Target: copper chaperone CopZ from an unclassified Massilia, possibly one domain of it: MIHHSLQLASVLDVAGVIKVMDALRAVPGVDAVEAVSGERVVEVRFDQNRTSPQELGTVLARSGYPQQATRHAGGSCCGGCGG

Starting design, a 67-residue minibinder: SHRRFFERLARRYGYSSAFSRAIARILERAARRRGRSLRGVRRRADPSRPPAEVMIDFAVTVMNRLQ

Folding the sequences together gives this model.
């Protein structure tokens, strides 16, 4: 099981918390989902053999809760590719 | 009690997006009437329980917190 925090583009209200929970609980391999209104974060625990953070993010986006765009803070190849 | 109210609501709508939206609107209205914020309202999914019951428990908990 992996714990993952999904950062949403928008702050969740109570309706958003409800929708996010409903969307993620339908995904196979999701063991636990927790969200807090007034936050942009959704905590999820899932089986890495059954699903992935990308799939969970896609499900949320389809439900109207896209993740915040992630900058390549340290994972970009631009710092190391050119030598 | 709030539980009986939400149970009747669930019987009327079933577990649906309309039910979920109604719950959210009721909670938001109740908080607004009391001058309270719904920030920090935590919800956990429990796939082993009927989703309507989990929703009702959540709604009752929030309403009690607003009292």

Every structure and binding outcome here was computed, not measured.

## Variant 1

The Tyr15→Lys, Glu28→Ile, Gly40→Asn, Val41→Ser variant was a weaker predicted binder than the starting design, which remained the reference. Binder Tyr15 had hydrogen-bonded to target Asp22, Glu28 had sat near the like-charged target Asp13, and strand residues 40 and 41 had paired with the backbone of target Ser37. The variant could not be placed reliably, and no single mutation could be blamed.

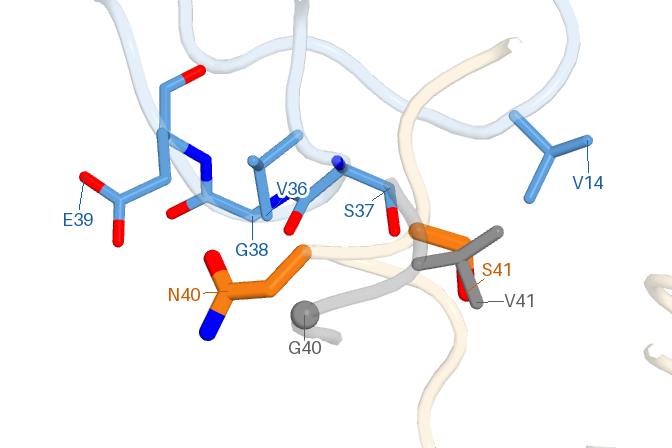
Gly40→Asn and Val41→Ser laid onto the earlier pose near target Val36, Ser37 and Gly38, with old side chains gray, new ones orange and target residues blue. Throughout, dashed lines are the polar contacts of just the one model drawn; the text goes by what most predictions agree on, which may be fewer bonds.

## Variant 2

When Val41→Ser and Ala45→Ile were introduced, the predicted complex was weaker, with no dependable pose. Both sites lay on the binder strand, whose backbone had bonded to target Ser37 and Val33. Serine favors strands less than valine, and isoleucine needs more room than alanine, so either could have disturbed the pairing.

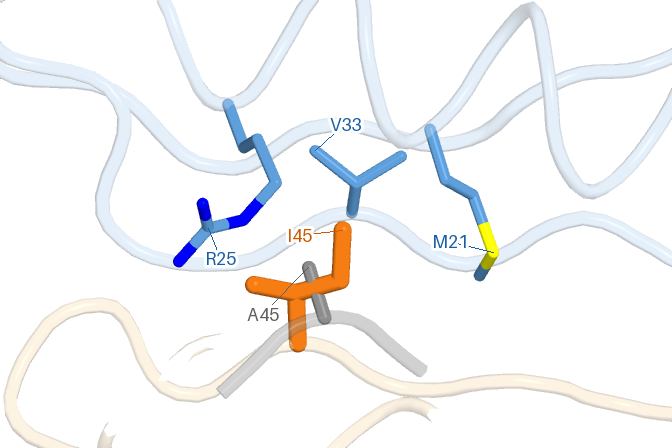
Ala45→Ile with target Met21, Arg25 and Val33.

## Variant 3

Under Ser17→Lys and Ala45→Gly, predicted binding was better, and this became the reference. Binder position 17, in the second helix, made no lasting target contact either way, and Gly45 kept the backbone bond to target Val33. These contacts did not explain the gain.

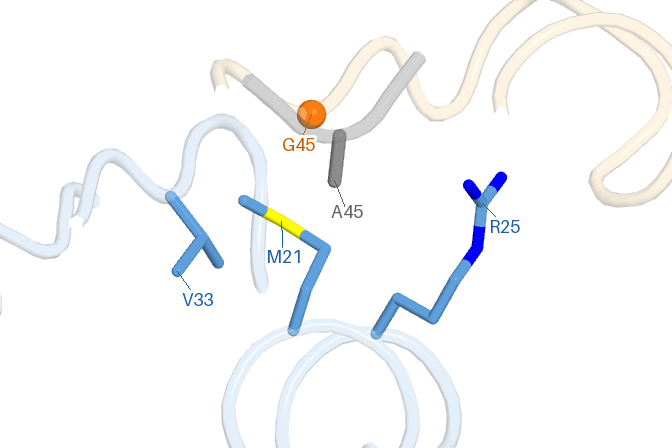
Ala45→Gly with target Met21, Arg25 and Val33.

## Variant 4

Computed for Ala24→Arg: much weaker binding. Ala24, in the binder's second helix, had rested against target Ala15, whereas the variant found no reliable placement. A long, charged side chain probably fitted poorly against this nonpolar patch.

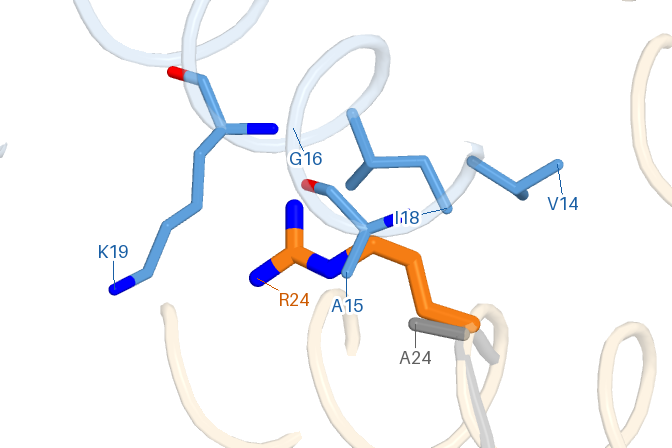
Ala24→Arg laid onto the earlier pose near target Val14, Ala15, Ile18 and Lys19.

## Variant 5

The Arg39→Met, Arg42→Tyr variant was predicted to bind more weakly than the reference, and its pose was uncertain. Binder loop residue Arg39 had only grazed target Ser37 and Gly38, but Arg42 had lain across target Glu34 and Val36, forming a salt bridge with the glutamate. Losing that bridge was the likelier cost.

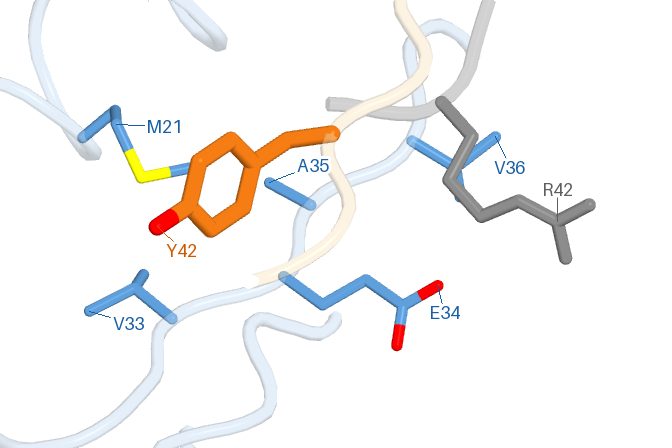
Arg42→Tyr laid onto the earlier pose near target Glu34 and Val36.

## Variant 6

With Leu38→Pro, Arg44→Met, Asp46→Leu and Arg49→Lys, the modelled complex was far weaker and lacked a trustworthy pose. Binder Leu38 had touched target Val14 and made a backbone hydrogen bond to Ser37, while Arg44 had formed another salt bridge with target Glu34. Binder positions 46 and 49 had made no persistent contact. Proline's constrained backbone and the missing charge were both plausible causes.

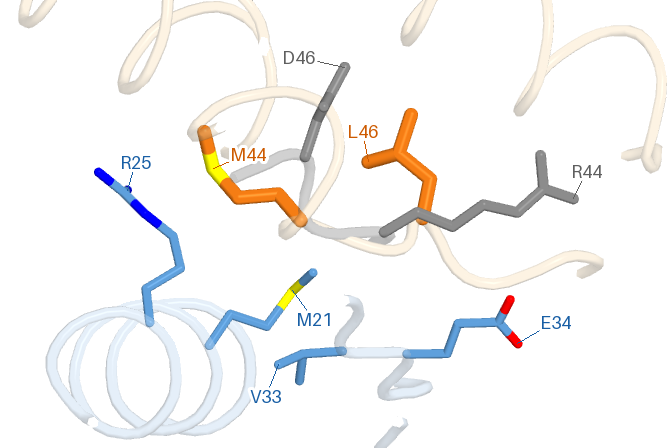
Arg44→Met and Asp46→Leu with target Met21, Arg25, Val33 and Glu34.

## Variant 7

Under Val54→Asp, predicted binding improved, giving a new reference. Val54, in the binder's third helix, had made no stable target contact. The aspartate formed a salt bridge with target Arg25, and binder Pro47 settled against target Arg25 and Val30. Giving that arginine an opposite charge probably accounted for the gain.

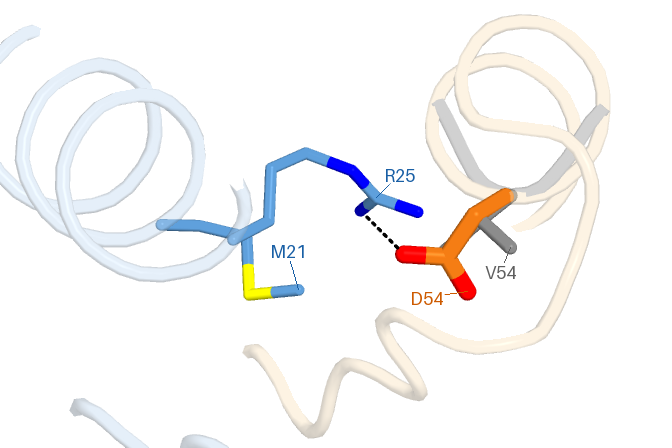
Val54→Asp with target Met21 and Arg25.

## Variant 8

Computed for Ala24→Met: much weaker binding. Binder Ala24 had touched target Ala15, and with methionine no convincing pose emerged. As with arginine, the longer side chain apparently could not be accommodated in this version of the binder.

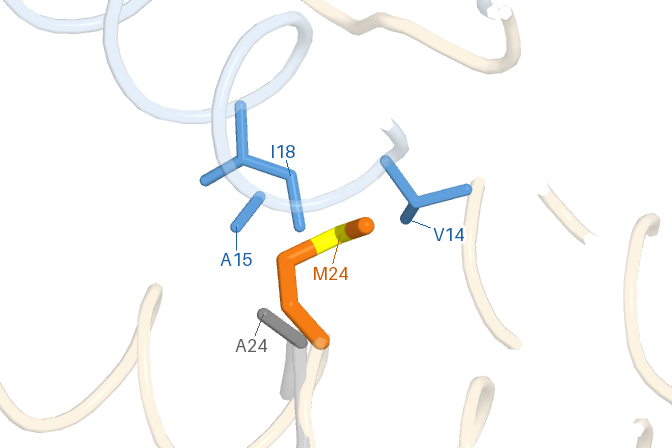
Ala24→Met laid onto the earlier pose near target Val14, Ala15 and Ile18.

## Variant 9

The Pro47→Ala variant was predicted to bind about as well as the reference, which was kept. The binder's loop proline had contacted target Met21, Arg25, Val30 and Asp31. Alanine retained only Asp31 but added a backbone hydrogen bond to it, and binder Asp46 met target Ala32. Unlike proline, alanine has an amide hydrogen to donate, and the new bond may have offset the lost packing.

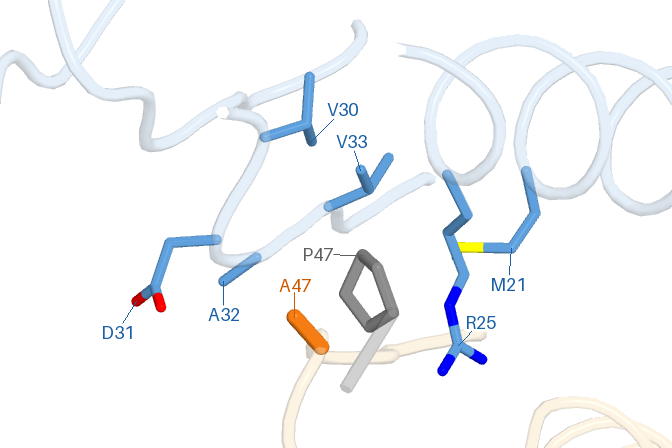
Pro47→Ala with target Met21, Arg25, Val30 and Asp31.

## Variant 10

When Arg21→Leu, Ala24→Met, Arg43→Tyr and Pro47→Ala were introduced, the predicted complex was much tighter, and all four were carried forward. On the binder strand, Arg43 had touched target Val17 and Met21 while sitting near the like-charged Arg25. Tyrosine removed that repulsion, kept those contacts and the backbone bond to target Ala35, and also reached Ile18.

Binder Met24 now spanned target Ala15, Ile18 and Lys19, Ala47 again bonded to target Asp31, and position 21 stayed off the target. Binder Phe58 gained target Val17, while Ile23 and Leu38 lost their packing contacts. Since Met24 alone had hurt and Ala47 alone had been neutral, the methionine's effect seemed to depend on its companions. Tyr43 was a plausible contributor but was never tested alone.

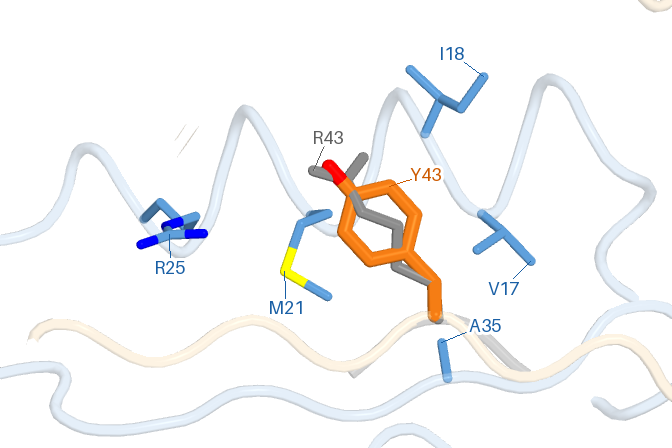
Arg43→Tyr with target Val17, Ile18, Met21, Arg25 and Ala35.

## Variant 11

Under Ser20→Ala, predicted binding was worse. Ser20, in the binder's second helix, had hydrogen-bonded to target Asp22; alanine touched target Ile18 instead. Binder Lys17 gained a salt bridge to Asp22, but Tyr15 lost its hydrogen bond there, and Met24 and Leu27 lost target Lys19 and Val14, respectively. The hydroxyl appeared to help position this helix.

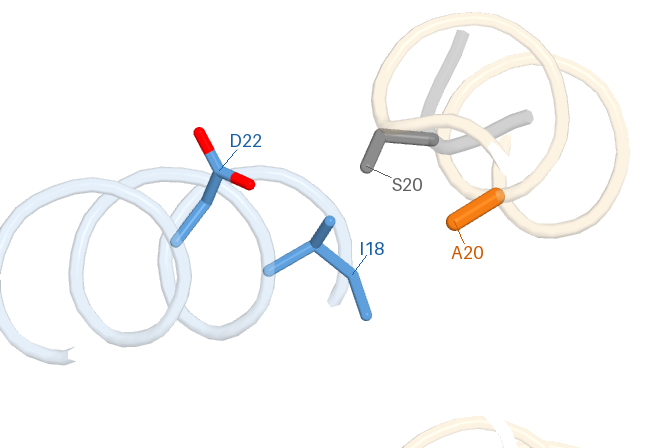
Ser20→Ala with target Ile18 and Asp22.

## Variant 12

Computed for Gly45→Tyr: weaker binding. The tyrosine kept the backbone bond to target Val33 and added contacts with Arg25, Ala32 and Val33. However, target Arg25 lost its salt bridge with binder Asp54 and its hydrogen bonds to the backbone of binder Asp46 and Arg49. The ring probably crowded the arginine away from these partners.

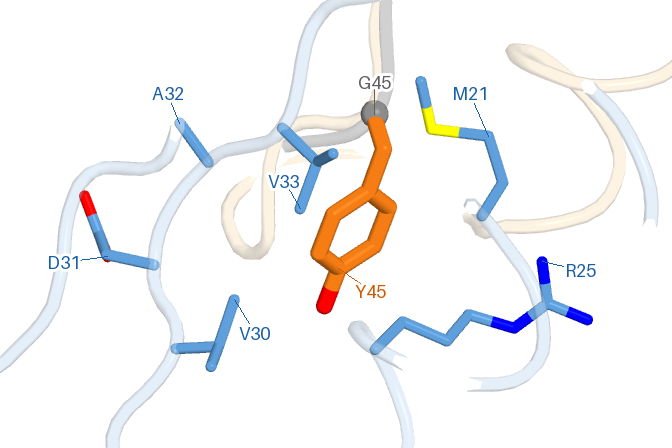
Gly45→Tyr with target Arg25, Ala32 and Val33.

## Variant 13

The Gly45→Trp variant was also a weaker predicted binder than the reference. Tryptophan touched target Arg25 and the stretch from Val30 to Val33, and binder Tyr15 gained a hydrogen bond to Arg25. Yet binder Asp46 and Arg49 again lost their bonds to that arginine, and Tyr43 left target Ile18. Added bulk seemed to displace more useful contacts than it created.

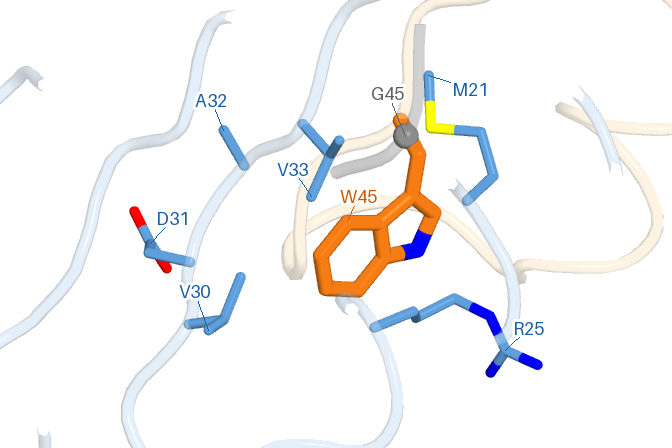
Gly45→Trp with target Arg25, Val30, Asp31, Ala32 and Val33.

## Variant 14

With Ser20→Tyr and Ile23→Tyr, the modelled complex was weaker. Binder Tyr20 only brushed target Ile18, giving up the serine's bond to Asp22, and Tyr23 lost the isoleucine's faint touch on Ile18. Binder Lys17 again paired with target Asp22, while Met24, Leu27 and Tyr43 each lost a contact. The resemblance to Ser20→Ala suggested that losing the serine contributed.

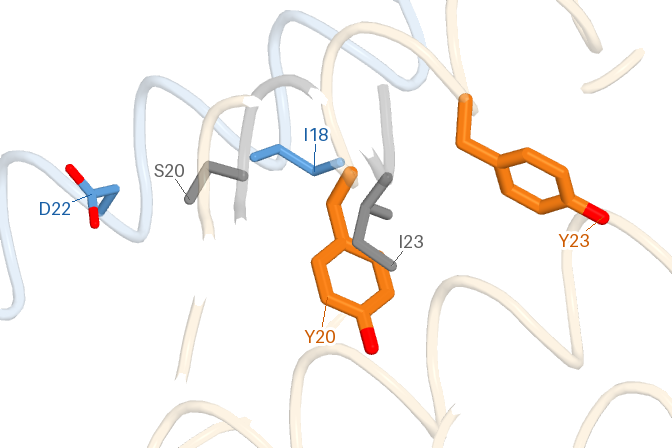
Ser20→Tyr and Ile23→Tyr with target Ile18 and Asp22.

## Variant 15

Under Arg42→Leu, predicted binding was far worse, with no credible pose. Leucine could in principle cover target Val36, but could not replace the binder arginine's salt bridge to target Glu34. Together with the earlier tyrosine result, this pointed to a need for positive charge here.

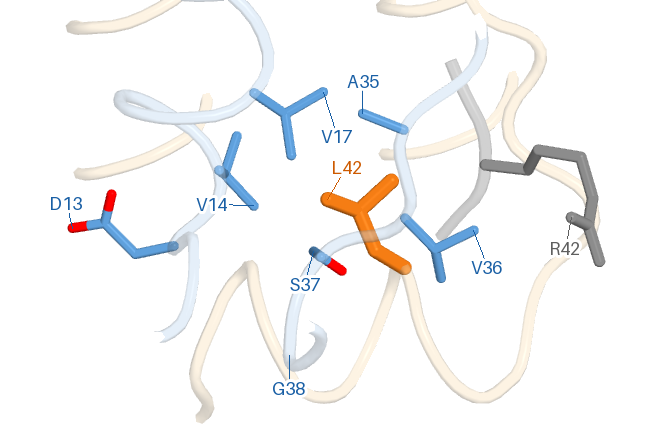
Arg42→Leu laid onto the earlier pose near target Ala35, Val36 and Ser37.

## Variant 16

Computed for Thr61→Ser: tighter binding, so this became the reference. Neither side chain, in the binder's third helix, made lasting contact with the target, but binder Leu38 regained target Val14. The effect was presumably indirect, perhaps a small repacking within the binder.

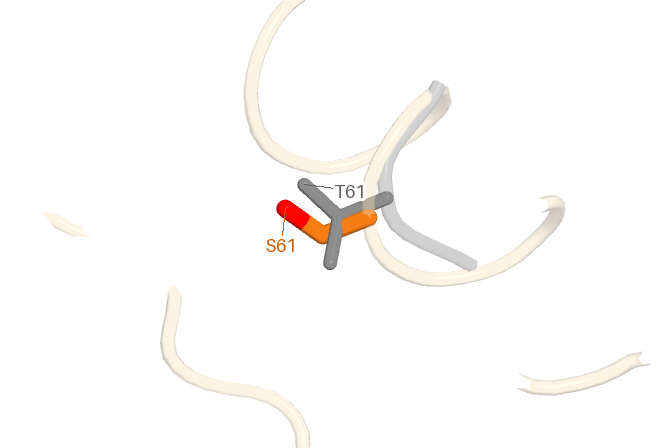
Thr61→Ser, with no target residue close enough to be drawn.

## Variant 17

The Phe58→Val variant was predicted to bind far more weakly than the reference. From the binder's third helix, Phe58 had covered target Val14, Val17 and Ile18, and valine held none of them. Binder Ser20, Met24 and Leu27 also lost contacts, suggesting that the large ring both filled this hydrophobic patch and supported the neighboring helix.

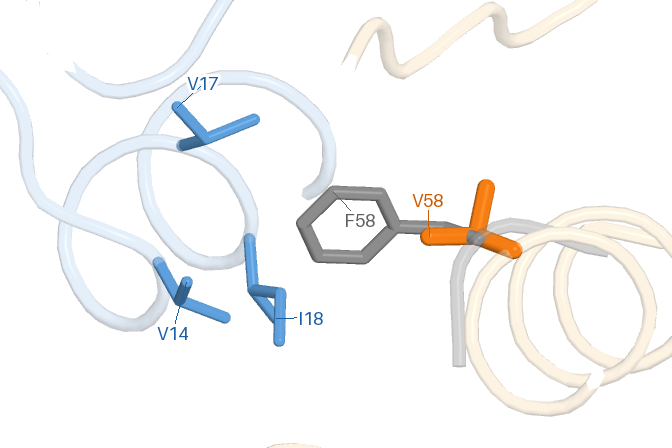
Phe58→Val with target Val14, Val17 and Ile18.

## What the predictions favored

The best design was variant 16, predicted to bind far better than the start, with a confidently modelled interface. It carried Ser17→Lys, Arg21→Leu, Ala24→Met, Arg43→Tyr, Ala45→Gly, Pro47→Ala, Val54→Asp and Thr61→Ser.

Final sequence: SHRRFFERLARRYGYSKAFSLAIMRILERAARRRGRSLRGVRYRGDASRPPAEDMIDFAVSVMNRLQ

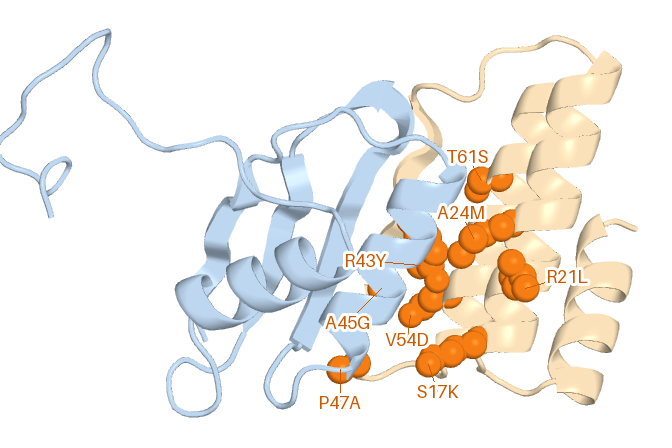
The final complex, with the target pale blue, the binder pale orange and side chains that differ from the start as orange spheres.

The predictions favored a binder whose residues 40 to 47 paired backbone to backbone with the target strand at Ser37, Ala35, Val33 and Asp31. Beside it, the target's hydrophobic helix face (Val14, Ala15, Val17, Ile18, Met21) was best covered by large, mostly nonpolar binder side chains: above all Phe58, with Tyr43, Leu27, Leu38, Met55 and, in the right context, Met24.

The charged rim favored matching partners: binder Arg42 and Arg44 for target Glu34, an acid at binder position 54 for target Arg25, and the hydroxyls of binder Ser20 and Tyr15 for target Asp22. Glycine at binder position 45 appeared to leave target Arg25 room to reach the binder backbone.

The predictions disfavored bulk at binder position 45, an uncharged residue at 42, loss of the serine at 20, a small side chain at 58, and a long one at 24 introduced on its own.